The target was a ribbon-helix-helix domain protein, the antitoxin component of a toxin-antitoxin system.

Target sequence: MITVQEVIEIRKINKILDKIEFCKKNTTKVEIKLFLMSIEQQFILKNSLTEKQMSALEGIYDAIMDYKDALWNDVGEAHLSTWG

Starting antibody Fv, with heavy (HC) and light (LC) chains each numbered sequentially: VH: DVQLQESGPSLVKPSQTLSLTCSVTGDSVTRIKVSWIRKFPGNRLEYMGYVRSDGSTYYNPSLKSRISITRDTSKNQYYLDLNSVTTEDTATYYCANGPRQYWGQGTLVTVSA VL: DIVLTQSPATLSVTPGNSVSLSCRASQSVFFLLHWYQQKSHESPRLLIKFLNQLESGIPSRFSGSGSGTDFTLSINSVETEDFGMYFCQQSFSQPRTFGGGTKLEIK

Predicted complex (target, then binder):
């Protein structure tokens, strides 16, 4: 039987993996892709990221969103554009 | 031509809530992502938080229990609320759109008994 | 939080000379380092984004360089309009943080 705490943890895991995948898909910057692949591997092995790794994932996500928001404001069609 | 302008009280007493408004003209707040940034005496800048284009928020962990950033699309405004202020919250407060680099002129808020 | 340490705190220069401003990060921010200028009684203005990309409308005498943890803003042939505060800012890791600033003043 799955507890409420286990459901909460499964949802957290899915959000983190989805965010990593979104960031990998939405950048052509090699240094950032390699970083994301590295933290993805750690997350798969340990089911956790360090505070520094989570903070960086959130920062990269927001850098991608800033880029998409700027393009969207210019042309109204930036949602498919890739940061790079 | 997008413009941002901060408004609100210039003096707030300790323990009260600091409430500021960022008025946006020239585009909709549904497209203009606004961040709040403050500059302390002594030229230290702090990124406080923002609303993303999807409506979700980010708050600096140093302020997380005290800060709220909201928007009203009908008035085309963003709002900053900072609860339980102390004299250390005395600063010039800016609203800004980071992607396009639109900044308001800033508003000085003094927290004093 | 990632700490950005700017040096020197104040830099005095005669117009026409070139200067370099330093920003050091407590951990790598890759290329996600930006430079802002703030003149007296004005709001901050973005000069350089993503290490070395000059923002539209900024004079070409400004340039950015560095990598990882060590970054430099260079101003070739300083003009009188360049005096003011300069801040670096990282966007690699939340929260986004600013350096303590360098004041550029006339010698």
């Amino acid at each position: 039987m799955i507890t409420v705490q286990e459901v909460i943890e499964i949802r957290k895991i899915n959000k983190i993996l989805d965010k990593i995948e979104f960031c990998k898909k939405n950048t052509t910057k090699v240094e950032i892709k390699l970083f994301l692949m590295s933290i993805e591997q750690q997350f798969i092995l340990k089911n956790s990221l360090t505070e520094k790794q989570m903070s960086a994932l959130e920062g990269i996500y927001d850098a991608i969103m800033d880029y998409k928001d700027a393009l969207w404001n210019d042309v109204g069609e930036a949602h498919l554009s890739t940061w790079g | 031509d997008v413009q941002l302008q901060e408004s609100g009280p210039s003096l707030v007493k300790p323990s009260q809530t600091l409430s500021l408004t960022c008025s946006v003209t020239g585009d909709s707040v549904t497209r203009i992502k606004v961040s709040w940034i403050r500059k302390f005496p002594g030229n230290r800048l702090e990124y406080m938080g923002y609303v993303r284009s999807d409506g979700s928020t980010y708050y600096n962990p140093s302020l997380k229990s005290r800060i709220s950033i909201t928007r009203d699309t009908s008035k085309n405004q963003y709002y900053l609320d900072l609860n339980s202020v102390t004299t250390e919250d005395t600063a010039t407060y800016y609203c800004a759109n980071g992607p396009r680099q639109y900044w308001g002129q800033g508003t000085l808020v003094t927290v004093s008994a | 939080d990632i700490v950005l340490t700017q040096s020197p705190a104040t830099l005095s220069v005669t117009p026409g000379n070139s200067v370099s401003l330093s920003c050091r990060a407590s951990q790598s921010v890759f290329f996600l380092l930006h430079w802002y200028q703030q003149k007296s009684h004005e709001s901050p203005r973005l000069l350089i984004k993503f290490l070395n990309q000059l923002e539209s409308g900024i004079p070409s005498r400004f340039s950015g360089s560095g990598s990882g943890t060590d970054f430099t803003l260079s101003i070739n042939s300083v003009e009188t309009e360049d005096f003011g505060m300069y801040f670096c800012q990282q966007s690699f890791s939340q929260p986004r943080t600013f350096g303590g600033g360098t004041k550029l003043e006339i010698k």

All structures and outcomes here were computed rather than measured, so every statement about binding is a prediction.

The first round tried LC F30W+F31K, and predicted affinity decreased sharply. LC Phe30 had rested against the target's Glu31, Ile32 and Phe35, and LC Phe31 against its Lys29, Ile32 and Trp83. The variant could not be placed reliably. Extra bulk or a charge may have disturbed this largely hydrophobic patch, and the starting antibody remained the working design.

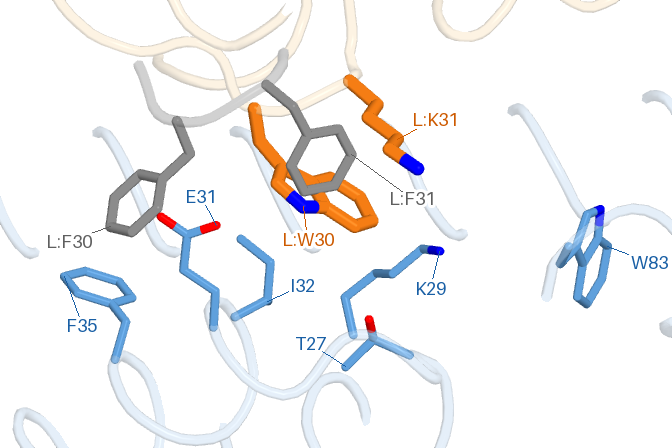
LC F30W+F31K near target Lys29, Ile32, Phe35 and Trp83, with old side chains gray, new ones orange and target residues blue. The close-ups each come from a single predicted structure, whose polar contacts are dashed; the text counts only contacts that most of the models share.

Round two combined HC R31W+K33N with LC Q94N, and the modelled interaction got much weaker. Originally, HC Arg31 lay against target Trp72, HC Lys33 formed a salt bridge with Asp66, and LC Gln94 hydrogen-bonded to Ser55 and Asp62. No dependable pose emerged, but removing two positive charges plausibly suited this acidic surface poorly.

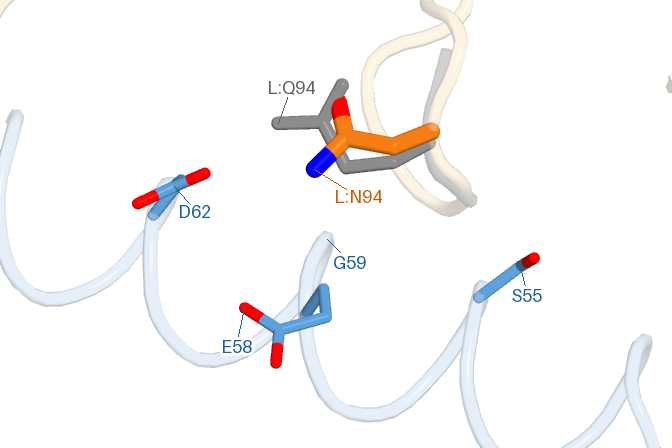
LC Q94N, overlaid on the earlier pose, with target Ser55, Glu58, Gly59 and Asp62.

With LC F50Y+R96L, predicted binding was again greatly reduced. LC Phe50 had contacted target Trp83, while LC Arg96 paired with Asp66. The new arrangement was uncertain. Leucine cannot form that salt bridge, though the added tyrosine hydroxyl could also have mattered.

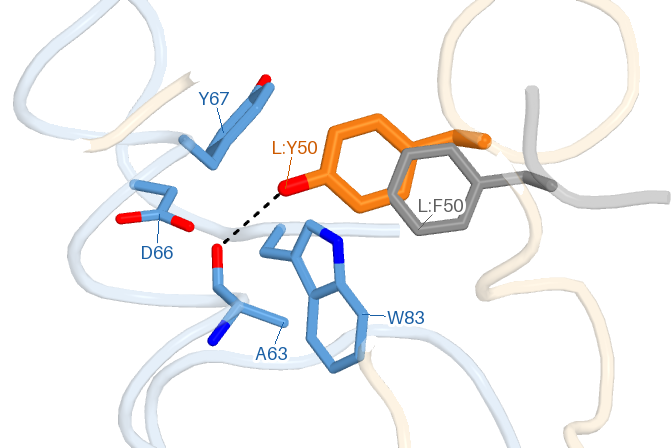
LC F50Y with target Ala63, Asp66, Tyr67 and Trp83.

Next came HC K33L+S53T with LC R96K, which was far inferior by the score. These edits altered both salt-bridge partners of target Asp66, along with the serine that hydrogen-bonded to Asp69. No convincing complex formed in the model; keeping a positive charge at LC 96 was not enough in this combination.

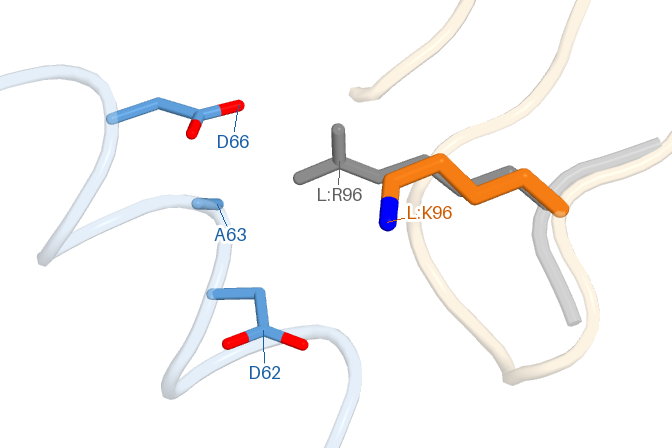
LC R96K, overlaid on the earlier pose, with target Asp62, Ala63 and Asp66.

In round five, LC L32Y left predicted binding essentially unchanged. The leucine had touched target Trp83, whereas the tyrosine met Ile32 and Ala63. One hydrophobic contact seemed to substitute for another, and the edit was not kept.

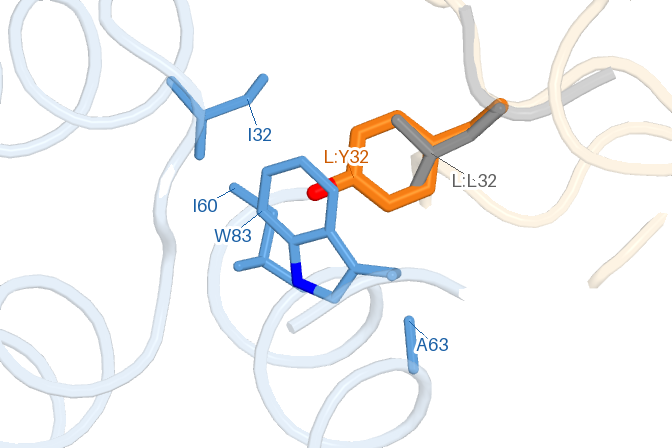
LC L32Y with target Ile32, Ile60, Ala63 and Trp83.

HC T30R also made little difference to predicted affinity. The threonine had no consistent partner, and the arginine only grazed target Asn73. Meanwhile, HC Arg52 lost its salt bridge to Glu58, and HC Pro99 and Arg100 lost packing against Ala70 and Asn73. The starting antibody stayed in place.

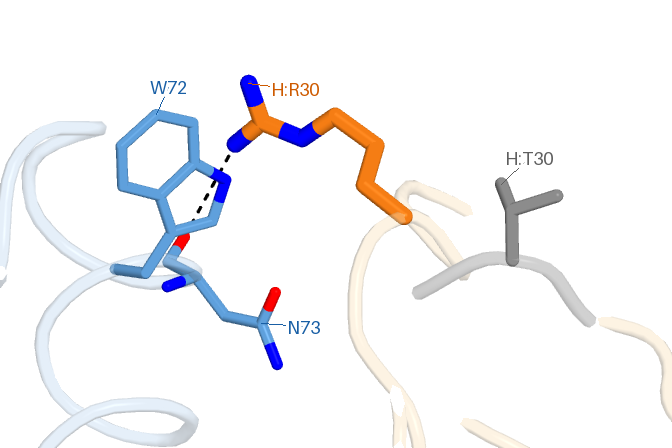
HC T30R with target Trp72 and Asn73, the old binder overlaid on the new pose.

Round seven tested LC Q94S alone, and the modelled interaction became far weaker, with no trustworthy pose. The glutamine had hydrogen-bonded to target Ser55 through backbone contacts, lain along Glu58 and Gly59, and hydrogen-bonded to Asp62. Serine is polar too, but was probably too short to span that stretch of helix.

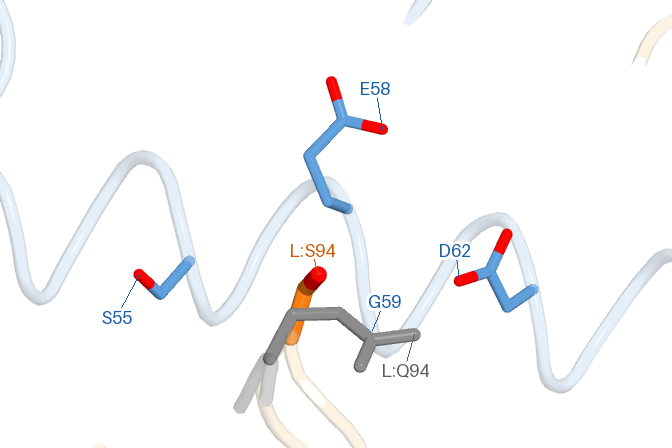
LC Q94S with target Ser55, Glu58, Gly59 and Asp62.

With LC F50N, predicted affinity increased. The phenylalanine had leaned on target Trp83, while the asparagine made no lasting contact, so the contacts did not explain the gain. This variant became the working design.

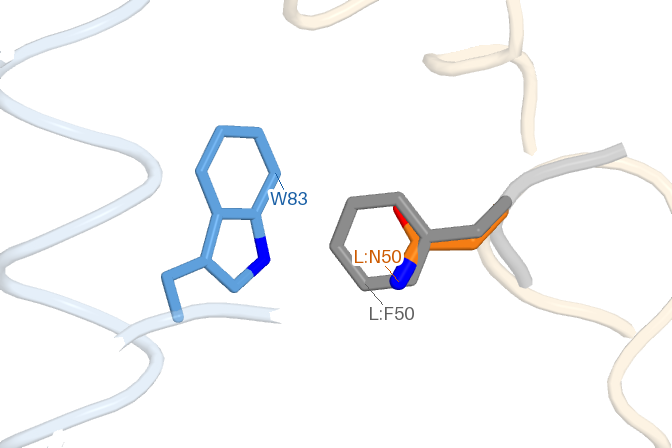
LC F50N beside target Trp83.

Round nine added LC L32Y+R96Y, and predicted binding was strongly reduced. LC Tyr32 left target Trp83 for Ile32, Ile60 and Ala63, and LC Phe31 also lost Trp83. LC Tyr96 touched Gly59 and hydrogen-bonded to Asp62, but the salt bridge to Asp66 was gone. Since L32Y alone had been neutral earlier, losing the arginine was the likelier cause.

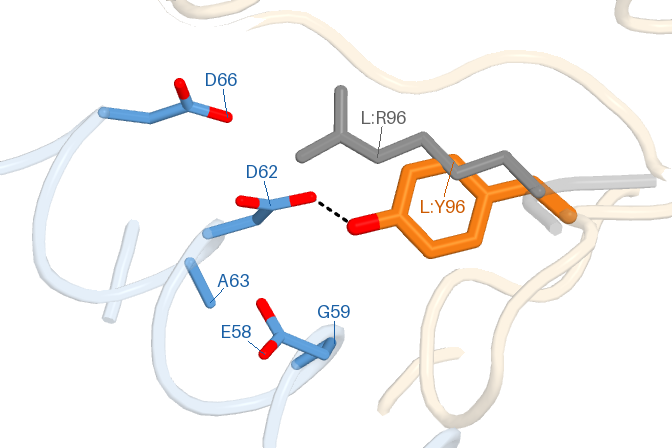
LC R96Y with target Gly59, Asp62, Ala63 and Asp66.

HC S53Y with LC F92H made the modelled interaction stronger. HC Ser53 by then had no regular partner, and the tyrosine merely brushed target Asp69. LC His92 kept Ala56 but gave up the phenylalanine's contacts with Phe35 and Ile60. Elsewhere, HC Val29 settled against Asn73, and HC Thr30 hydrogen-bonded to Trp72 and Asn73. Those gains may have outweighed the lost packing, and both edits were carried forward.

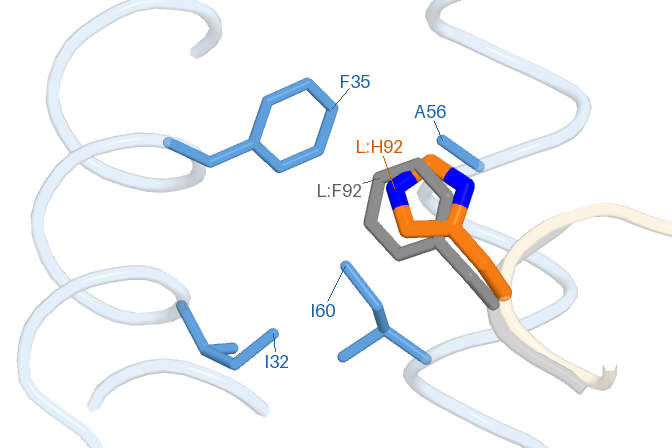
LC F92H with target Ile32, Phe35, Ala56 and Ile60.

Round eleven tried the reversion LC N50F, and predicted affinity decreased steeply. Both side chains only skimmed target Trp83, although LC Phe31 lost contact with Glu31. The mechanism was unclear, but asparagine had now outperformed phenylalanine in two backgrounds, and it stayed.

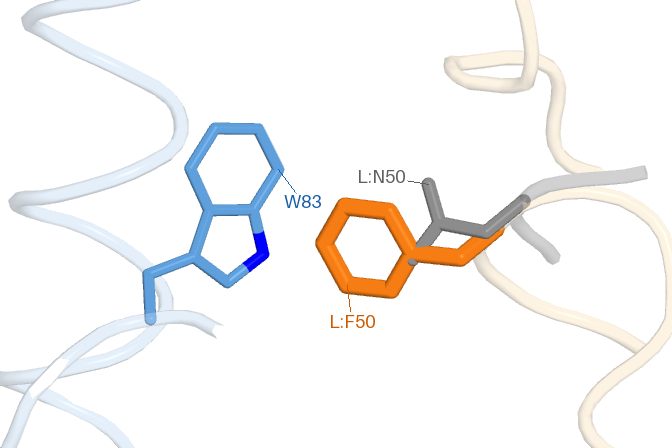
LC N50F beside target Trp83.

HC T30R with LC S91I+H92F proved superior by the score. The restored LC Phe92 regained target Phe35 and Ile60, and LC Ile91 lightly touched Ala63 as well as Gly59. HC Arg30 gave up the threonine's hydrogen bonds to Trp72 and Asn73, and HC Tyr50 lost its bond to Asp62. Better hydrophobic packing may have compensated, though no edit could be credited alone. All three entered the working design.

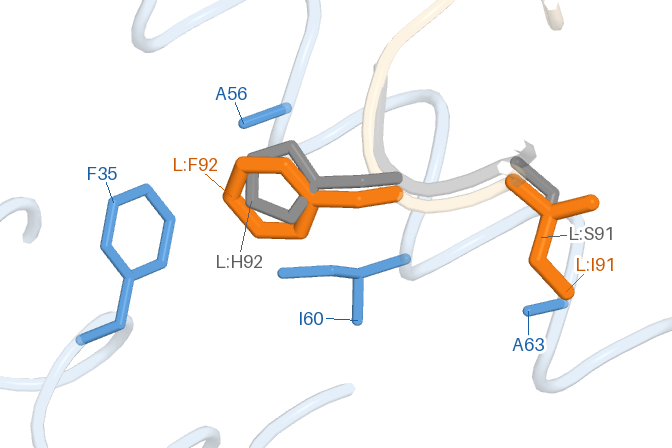
LC S91I+H92F with target Phe35, Ala56, Ile60 and Ala63.

After HC Y50M with LC I91A, the modelled interaction was much weaker. HC Met50 still lay against target Asp62, and LC Ala91 still grazed Gly59 and Ala63. Although LC Arg96 gained contact with Gly59, HC Arg31 lost Trp72 and its salt bridge to Asp69, suggesting an unfavorable shift across the interface. Neither edit was kept.

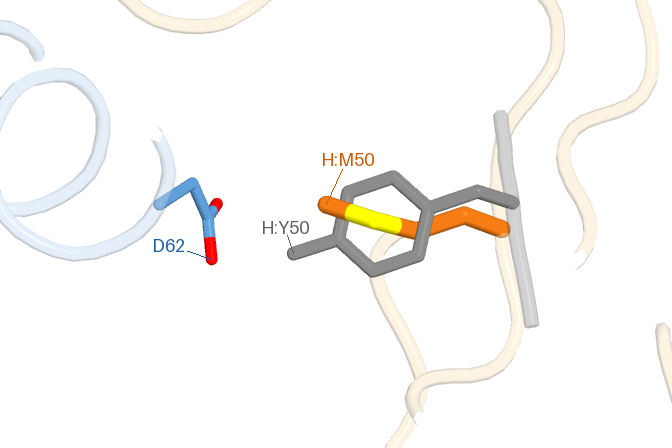
HC Y50M beside target Asp62.

In round fourteen, LC F92V+S93M reduced predicted binding. LC Met93 packed more firmly than serine against target Lys52, Ser55 and Ala56, but LC Val92 lost Phe35 and only skimmed Ala56 and Ile60. The methionine apparently could not make up for the missing ring, and the working design stood.

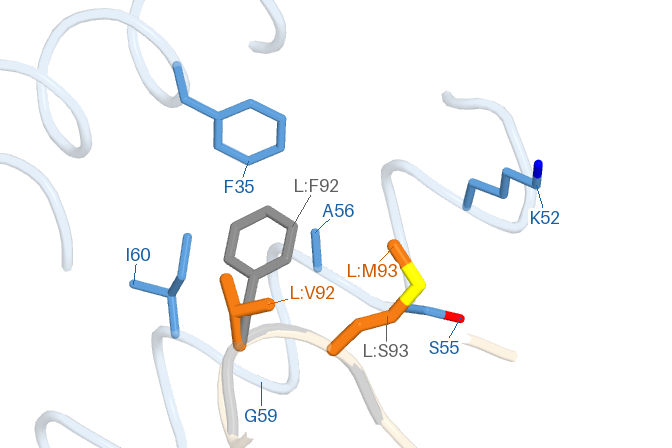
LC F92V+S93M with target Phe35, Lys52, Ser55, Ala56 and Ile60.

With LC F30Y+F92W+Q94N, predicted affinity decreased. LC Trp92 added contact with target Ile32, but LC Tyr30 lost Phe35. LC Asn94 kept hydrogen bonds to Ser55 and Asp62 without covering Glu58 and Gly59, while HC Lys33 and LC Arg96 lost their salt bridges to Asp62. Any of these losses could have contributed.

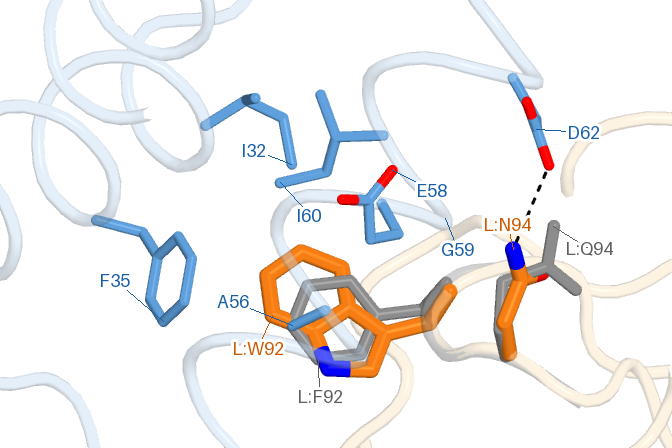
LC F92W+Q94N with target Ile32, Phe35, Glu58, Gly59 and Asp62.

The best design overall came from round twelve and carried HC T30R+S53Y and LC F50N+S91I. Its interface was confidently modelled, and its predicted binding was greatly improved over the start.

Final sequences: VH: DVQLQESGPSLVKPSQTLSLTCSVTGDSVRRIKVSWIRKFPGNRLEYMGYVRYDGSTYYNPSLKSRISITRDTSKNQYYLDLNSVTTEDTATYYCANGPRQYWGQGTLVTVSA VL: DIVLTQSPATLSVTPGNSVSLSCRASQSVFFLLHWYQQKSHESPRLLIKNLNQLESGIPSRFSGSGSGTDFTLSINSVETEDFGMYFCQQIFSQPRTFGGGTKLEIK

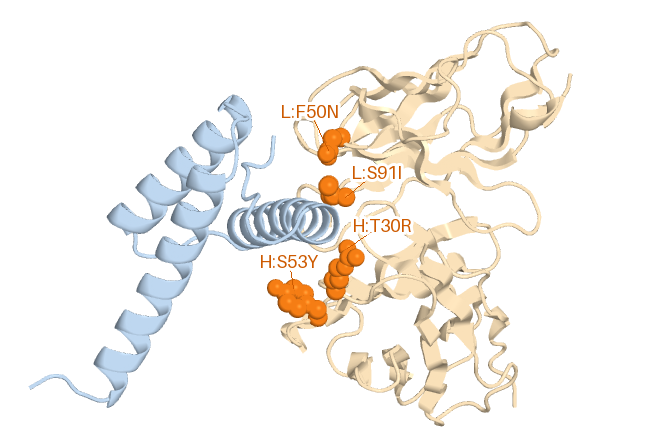
The final complex, with the target pale blue, the binder pale orange and side chains that differ from the start as orange spheres.

The predictions favored a binder that served two kinds of surface. The target's acidic Asp62, Asp66 and Asp69 were met by positive side chains at HC Arg31, Lys33 and Arg52 and LC Arg96. Its hydrophobic Ile32, Phe35, Ala56, Ile60 and Trp83 were covered by LC Phe30, Phe31, Leu32 and Phe92. LC 94 favored glutamine, polar and long enough to reach along the helix from Ser55 to Asp62, while LC 50 favored asparagine over phenylalanine.

The changes to avoid were shortening LC Gln94, returning phenylalanine to LC 50, and replacing HC Lys33 or LC Arg96, although those two charges were only ever tested alongside other edits. Larger aromatic side chains at LC 30 and 32 brought no predicted benefit in the variants tried.